Interviewer: How does a small helical protein grip a surface where exposed tryptophans and other greasy side chains lie among serines and backbone groups that need hydrogen-bond partners? That is the problem posed by this DUF5615 domain-containing protein.

The target is: MRFLVDSMLPPRVAELLEAGGHDATTPARLGAHNLPDDVIVQLAAAEGRVIVTENASDFSAVSACPVLFVLKSWWAAESLSAGLAAALDRWAKVNSDPGAWPHWMPSKLR

The starting 65-residue minibinder is: GSFPPKTKRERLEVYQKMYKELAEEFKELNENLSEEEKKFFKVVAKALKEEIKKLEKELEEEEEQ

Predicted complex (target, then binder):
């Protein structure tokens, strides 16, 4: 699956997703680290990416691409990157063609 | 994967279904949620309700034309 991992999440998540056979990136890798959220959304939509973010307040009205909401606090700090990457891999397997609307990580996939 | 376009009617039906599913998951988890998780649920639910209201209004206006 193609992901855009939000800047507030560890960039190691994107590395682990790539190691697992996904196409994952970050705003920093796209040269977009300081760009507004609407530009980030346009880039994700143009590249067919699911945005992964904690920021439901800023991304909940997005309709141009899928957005997947997560909380870092669902994992211990030392296992956050691996735990989130594994959960995203599981989510991709059960959501192979997600719609361009808000999603949330189900507790059973965490 | 591709992101198939949806009509306003289809998007409304999806958002209504998502709202029901979110409410059911919240009910099943109930008192086992942290305060951060409760806030997260409330923010997502509010956003879904606001989008549902917006789509309902837009569809009503189109039907009145």
């Amino acid at each position: 699956m193609r992901f855009l991992v939000d800047s507030m999440l560890p960039p190691r998540v994107a590395e682990l997703l790539e190691a697992g056979g996904h196409d994952a990136t970050t705003p920093a890798r796209l040269g977009a680290h300081n760009l507004p959220d609407d530009v980030i959304v346009q880039l994700a939509a143009a590249e067919g990416r699911v945005i992964v973010t904690e920021n439901a307040s800023d991304f909940s009205a997005v309709s141009a691409c899928p957005v997947l909401f997560v909380l870092k606090s669902w994992w211990a700090a030392e296992s956050l990157s691996a735990g989130l990457a594994a959960a995203l891999d599981r989510w991709a397997k059960v959501n192979s063609d997600p719609g361009a609307w808000p999603h949330w990580m189900p507790s059973k996939l965490r | 994967g591709s992101f198939p376009p949806k009509t306003k009617r289809e998007r409304l039906e999806v958002y209504q279904k998502m709202y029901k599913e979110l409410a059911e998951e919240f009910k099943e988890l109930n008192e086992n949620l942290s305060e951060e998780e409760k806030k997260f649920f409330k923010v997502v639910a509010k956003a879904l309700k606001e989008e549902i209201k917006k789509l309902e209004k837009e569809l009503e206006e189109e039907e009145e034309q």

Designer: The binder lays helix 1 along the target's Trp101 and Trp104, and helix 2 across its Ala56, Phe69 and Leu71. Every structure and outcome here is a computed prediction, untested by experiment. Each step makes swaps in the parent, the best binder so far.

Interviewer: Does K6Y with R11M and V44A enhance binding?

Designer: No, it reduces predicted binding. In the parent, Lys6 rests on target Trp101, Arg11 hydrogen-bonds to the backbone of target Ala100, and Val44 meets target Phe69. Methionine cannot donate that side-chain bond and alanine covers less surface, but the variant has no reliable placement to confirm either explanation.

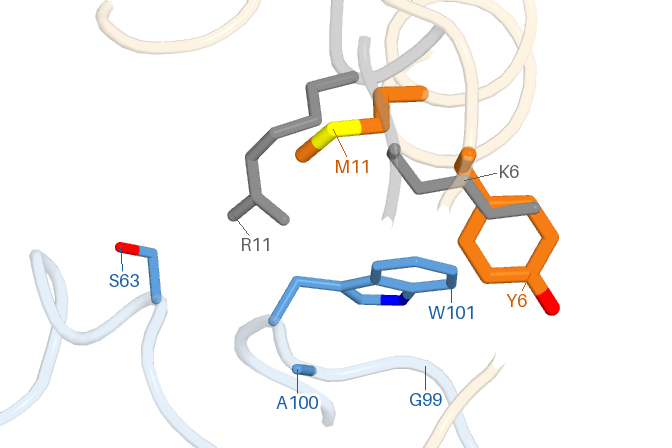
K6Y and R11M near target Ala100 and Trp101, with old side chains gray, new ones orange and target residues blue. In every panel, a dashed line is a polar contact in that particular model; some don't hold up in repeat predictions, and the text doesn't count them.

Interviewer: Does V14Q with L29F lose or gain affinity?

Designer: It loses predicted affinity. Binder Val14 lies against target Trp101, while binder Leu29 only grazes target Ser107. Polar glutamine may suit the tryptophan less well, though the new contacts are uncertain.

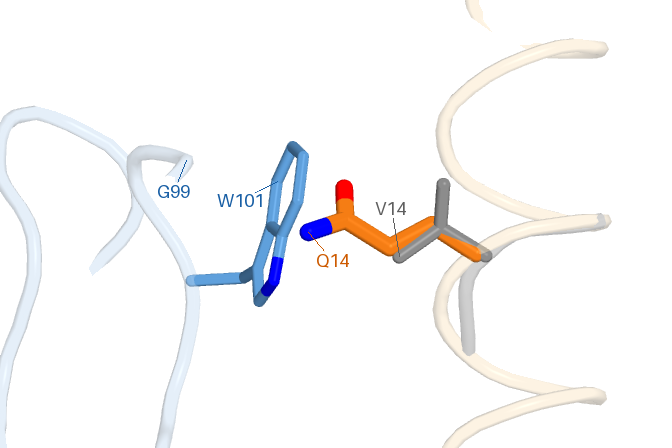
V14Q, overlaid on the parent's pose, near target Gly99 and Trp101.

Interviewer: After E25D and L29F, does binding go down?

Designer: No, predicted binding rises sharply, making this the parent. The binder shifts, and its Phe3 gives up several contacts. Its shorter Asp25 keeps the hydrogen bonds to target Trp104 and the Ser107 backbone and adds one to that serine's side chain. Both new residues meet target Trp74. This end of helix 1 seems to fit more closely, though neither swap earns sole credit.

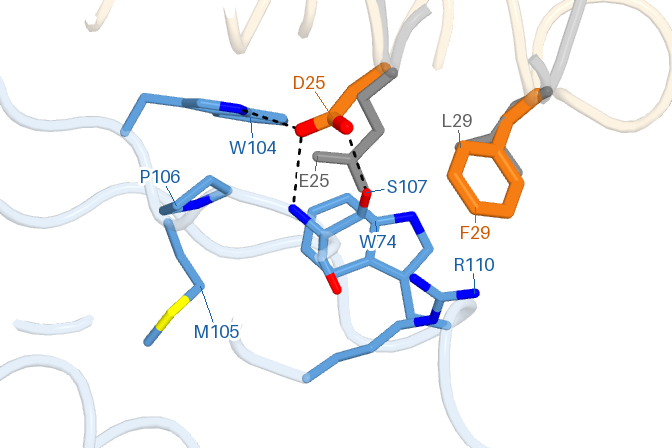
E25D and L29F near target Trp74, Trp104 and Ser107, with the old binder overlaid on the new pose.

Interviewer: Would S2L, R11L, E37L and F40L help or hurt?

Designer: Hurt badly, by prediction, leaving no dependable docking. Binder Phe40 fills a pocket lined by target Ala56, Phe69, Leu71 and Trp104, and binder Glu37 hydrogen-bonds to target Ser73. Leucine probably underfills the pocket and cannot make that bond.

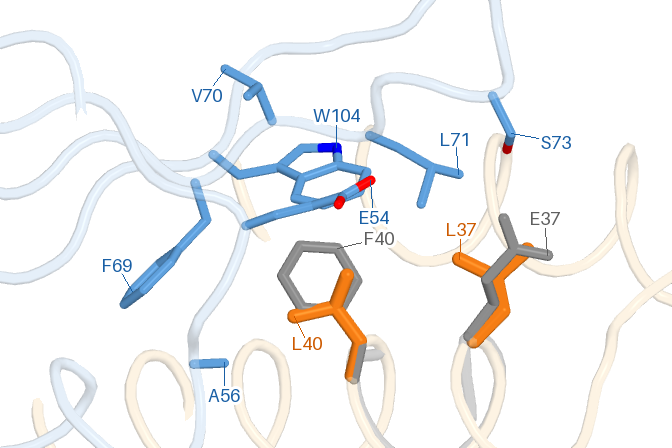
F40L and E37L, overlaid on the parent's pose, near target Phe69, Leu71 and Ser73.

Interviewer: Does F41V with V43L enhance binding?

Designer: No, computed binding is greatly reduced. Binder Phe41 bridges target Leu71 and Trp104, and binder Val43 touches target Ala56. Valine may be too short for that bridge, but the variant's placement is unresolved.

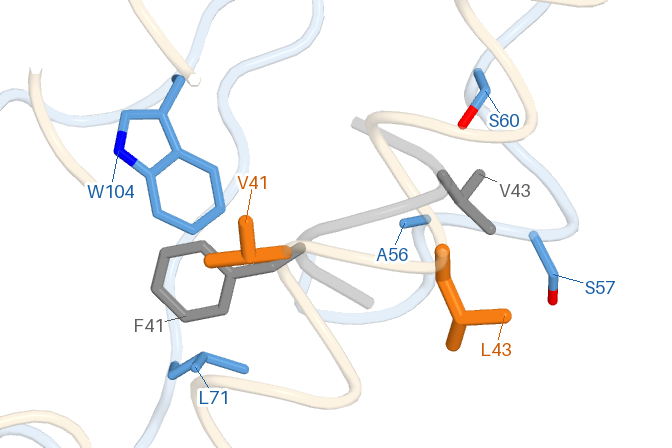
F41V and V43L near target Ala56, Leu71 and Trp104.

Interviewer: Is affinity lost or gained with Y15V and E21D?

Designer: Gained, in the prediction, and both swaps carry forward. Binder Val15 still touches target Trp101 but lacks tyrosine's hydrogen bonds. Binder Asp21 stays against target Pro106 without glutamate's salt bridge to target Lys108. These losses don't explain the improvement.

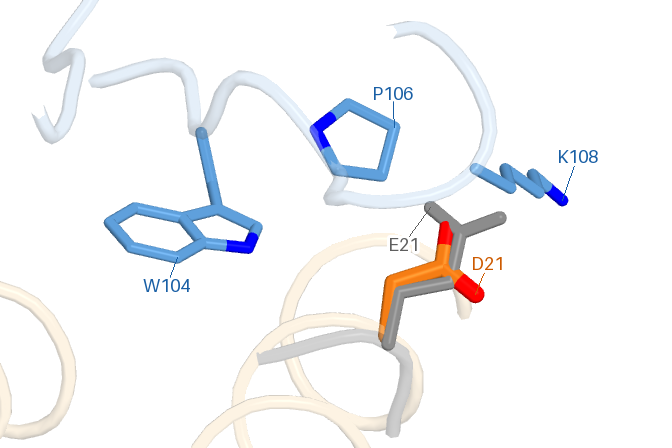
E21D near target Pro106 and Lys108.

Interviewer: After D25T and F40Y, does binding fall?

Designer: Yes, predicted binding falls steeply, and no clear arrangement emerges. Threonine probably cannot reproduce binder Asp25's bonds to target Trp104 and Ser107. Tyrosine also brings a hydroxyl to the pocket by target Phe69, an effect this step cannot separate.

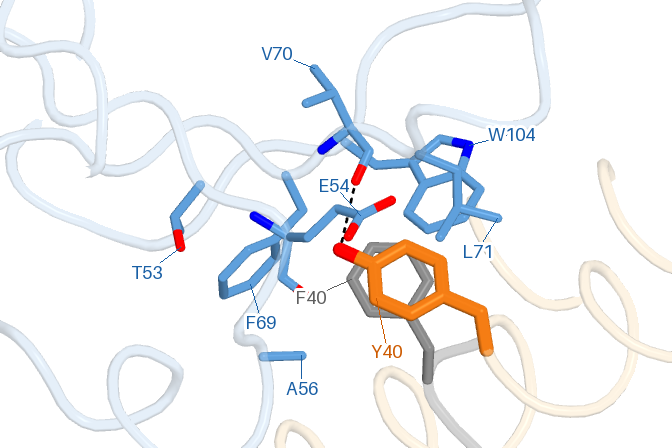
F40Y near target Thr53, Phe69 and Val70.

Interviewer: Would D25L and E51R help or hurt?

Designer: They are expected to hurt greatly. Leucine's side chain cannot hydrogen-bond to target Trp104 or Ser107, and arginine reverses a charge beside target Trp101. The missing bonds are a plausible cause, though the variant's geometry is uncertain.

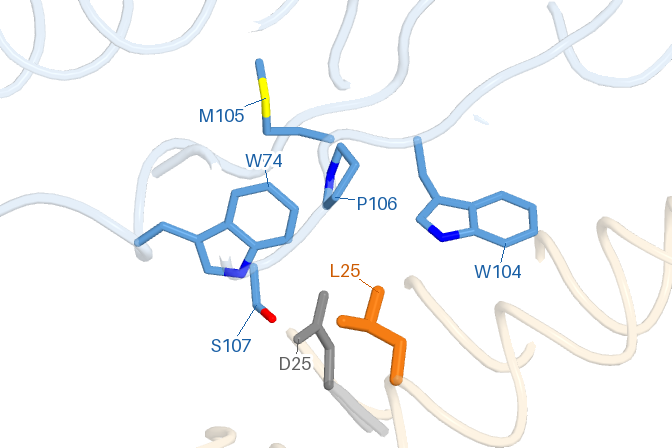
D25L near target Trp74, Trp104 and Ser107.

Interviewer: Do L33A, F41Y, V44A and E51K enhance binding?

Designer: No, modelled binding is far weaker, with no trustworthy placement. The swaps trim side chains facing target Leu71 and Phe69, add a hydroxyl near target Trp104 and reverse the charge by target Trp101. Poorer nonpolar packing may be responsible.

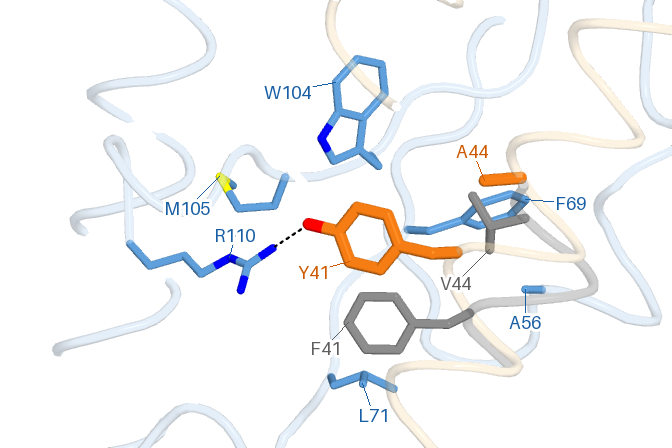
F41Y and V44A near target Phe69, Leu71 and Trp104.

Interviewer: With S2N, K17E, F40R and E51A, is affinity lost or gained?

Designer: Much predicted affinity is lost. K17E should ease repulsion from target Lys108, but F40R puts a charge where a ring fills the largely nonpolar pocket. That likely costs more, although the new contacts are unresolved.

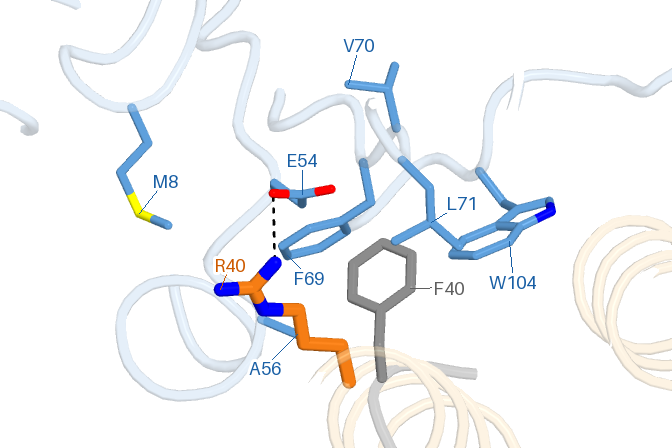
F40R near target Phe69, Leu71 and Trp104.

Interviewer: After S2V, L22I, E37I and F41M, does binding go down?

Designer: Yes, predicted binding goes down. Binder Ile22, Ile37 and Met41 all touch target Trp104, but the latter two leave target Leu71, and the bond to target Ser73 disappears. Helix 2 may therefore be less securely held.

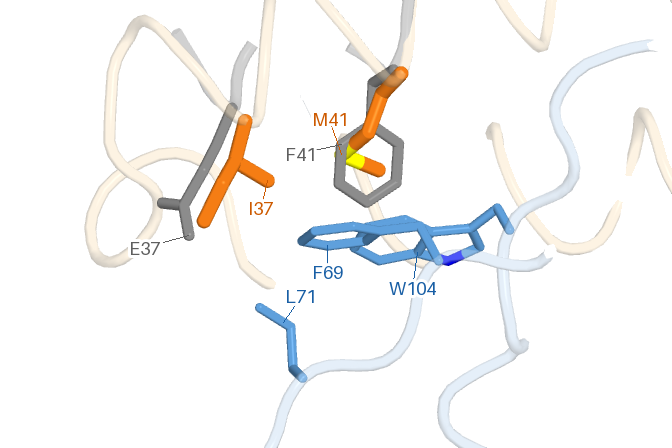
E37I and F41M near target Leu71 and Trp104, with the old binder overlaid on the new pose.

Interviewer: Would R11Q, V43L and L55V help or hurt?

Designer: Help, by prediction, and this becomes the parent. The binder's longer Leu43 reaches target Ser57 as well as Ala56, its Gln11 stays on target Trp101, and its Val55 makes no lasting contact. Leucine's reach may contribute, which would point to F41V in the earlier loss involving V43L.

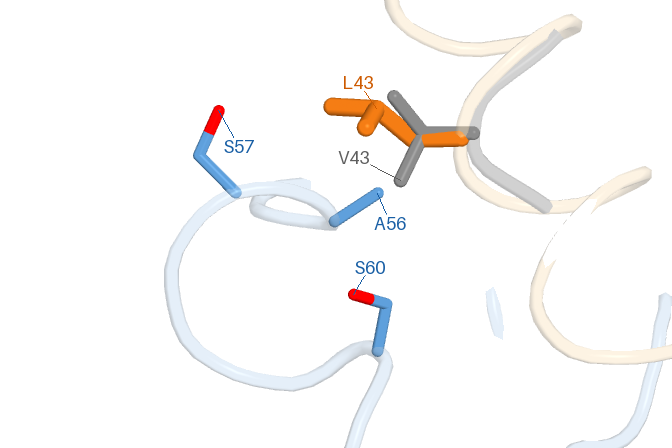
V43L near target Ala56, Ser57 and Ser60.

Interviewer: Does E37I with F40Y enhance binding?

Designer: No, it sharply reduces computed binding. Binder Tyr40 keeps the pocket contacts and adds a hydrogen bond to the backbone of target Val70, but binder Ile37 loses hold of target Leu71 and Ser73. Removing the glutamate looks the likelier cause.

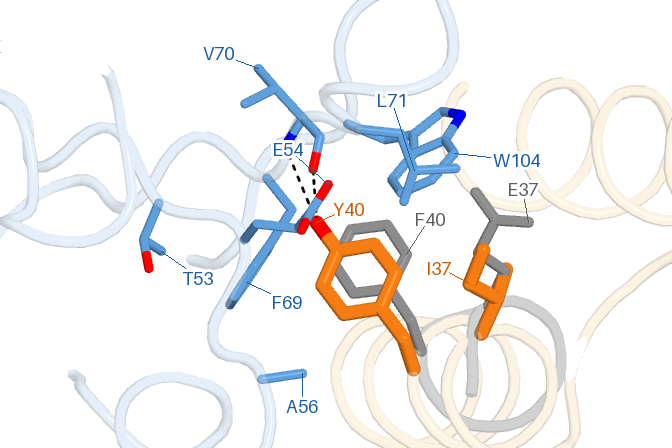
F40Y and E37I near target Val70, Leu71 and Trp104.

Interviewer: Does P4S with Q11R lose or gain affinity?

Designer: Neither: predicted affinity is about level, so the parent stays. Binder Ser4 hydrogen-bonds to target Asp97, which proline simply touches, and binder Arg11 lies on target Trp101 as glutamine does. Both positions appear to tolerate these alternatives.

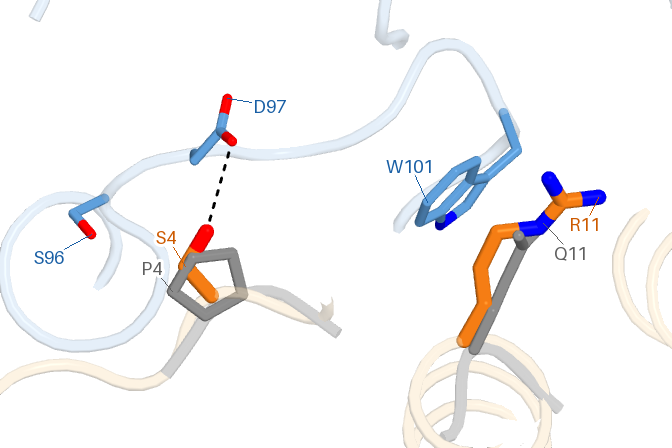
P4S and Q11R near target Asp97 and Trp101.

Interviewer: After M18I, F40Y, E51Q and K53R, does binding drop?

Designer: No, predicted binding rises, and all four enter the parent. Binder Tyr40 fills the pocket and hydrogen-bonds to the backbones of target Thr53 and Val70, which could repay the cost of burying its hydroxyl. Binder Ile18 touches target Trp104 as well as His103, binder Gln51 keeps glutamate's contacts, and binder Arg53 has no stable partner. Credit is shared, but the earlier F40Y losses may reflect the accompanying removal of binder Asp25 or Glu37.

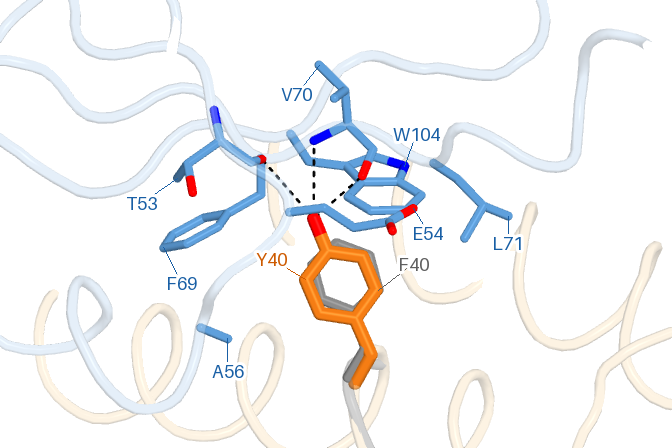
F40Y near target Thr53, Val70 and Trp104.

Interviewer: Would K17A, L22V, F29D and Y40Q help or hurt?

Designer: They are predicted to hurt. Binder Gln40 bonds to the backbone of target Ala56 but abandons the rest of the pocket. Binder Asp29 only brushes target Trp74, whereas phenylalanine covers target Trp74, Ser107 and Arg110. Losing both rings probably outweighs any relief from removing the positive charge near target Lys108.

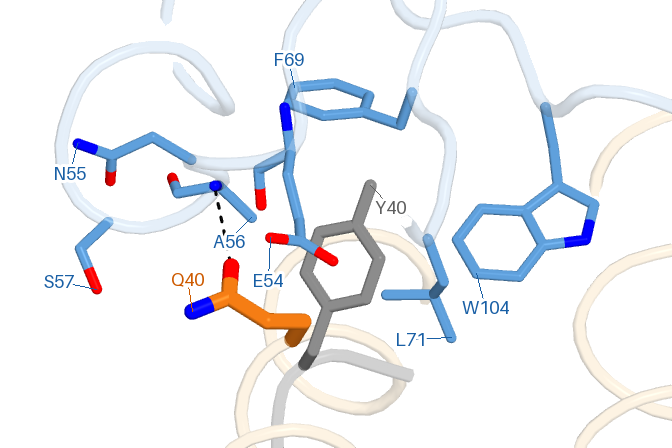
Y40Q near target Ala56, Phe69 and Leu71.

Interviewer: Do D25N, E37T and Y40F enhance binding?

Designer: No, modelled binding is much reduced. The binder's neutral Asn25 bonds to target Arg110 instead of Trp104 and Ser107, its Thr37 misses target Ser73, and its Phe40 lacks tyrosine's backbone bonds. Binder Phe29 also leaves target Trp74 and Ser107. Both helices seem to lose their polar anchors together.

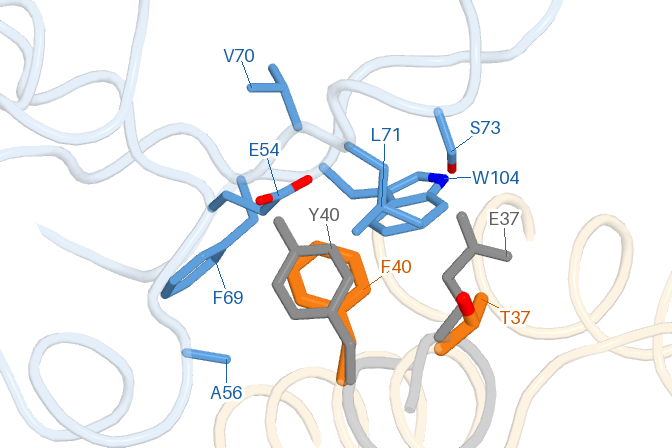
Y40F and E37T near target Val70, Leu71 and Ser73.

Interviewer: With L22K, F29Y, L33V and Y40Q, is affinity lost or gained?

Designer: Predicted affinity falls heavily. Binder Gln40 retains only target Ala56 and Leu71, and binder Tyr29 bonds to target Arg110 but leaves target Trp74. Binder Lys22 still touches target Trp104, though it brings a charge. Poorer coverage of the aromatic surface is a likely reason.

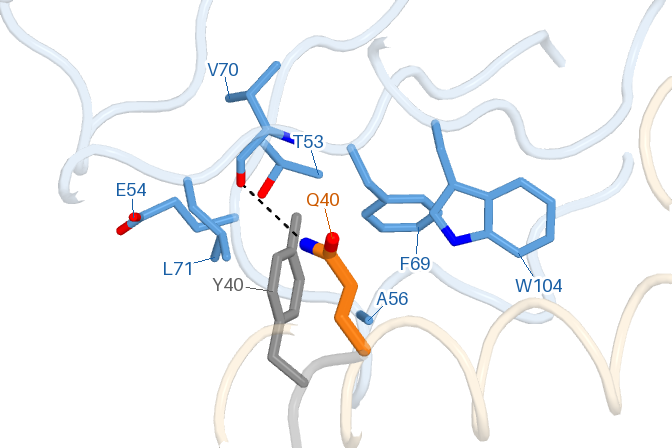
Y40Q near target Ala56, Leu71 and Trp104.

Interviewer: Which design is best overall?

Designer: The one from the M18I, F40Y, E51Q and K53R step, which also inherits R11Q, Y15V, E21D, E25D, L29F, V43L and L55V. It is predicted to bind far better than the start, with a confidently modelled interface.

Its sequence is: GSFPPKTKREQLEVVQKIYKDLAEDFKEFNENLSEEEKKYFKLVAKALKEQIRKVEKELEEEEEQ

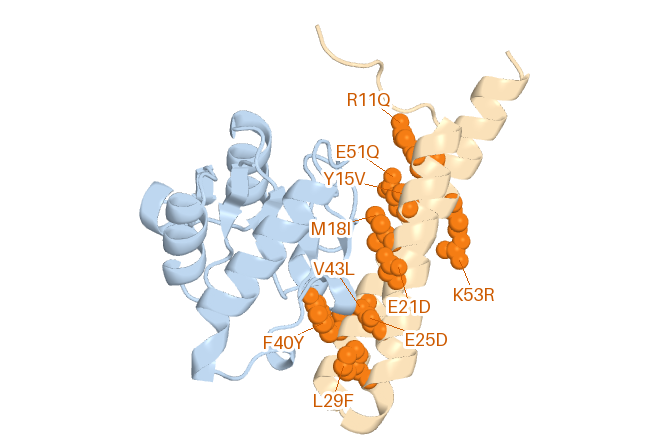
The final complex, with the target pale blue, the binder pale orange and side chains that differ from the start as orange spheres.

Interviewer: What does this target want from a binder?

Designer: The predictions favor nonpolar coverage secured by well-placed hydrogen bonds, though every step combines swaps, so individual roles are inferred. On binder helix 1, they favor a short carboxylate at 25 for target Trp104 and Ser107, with phenylalanine at 29 against target Trp74. Nonpolar binder residues at 15, 18 and 22 cover the target from Trp101 to Trp104.

On binder helix 2, they favor an aromatic ring at 40, where tyrosine can also bond to the target backbone, glutamate at 37 for target Ser73, and phenylalanine at 41 across target Leu71 and Trp104. Binder Leu43 and Val44 extend the packing over target Ala56 and Phe69.

They disfavor replacing binder Asp25 or Glu37, even with similarly sized or polar residues, altering the ring at 41, and putting leucine, glutamine or arginine at 40.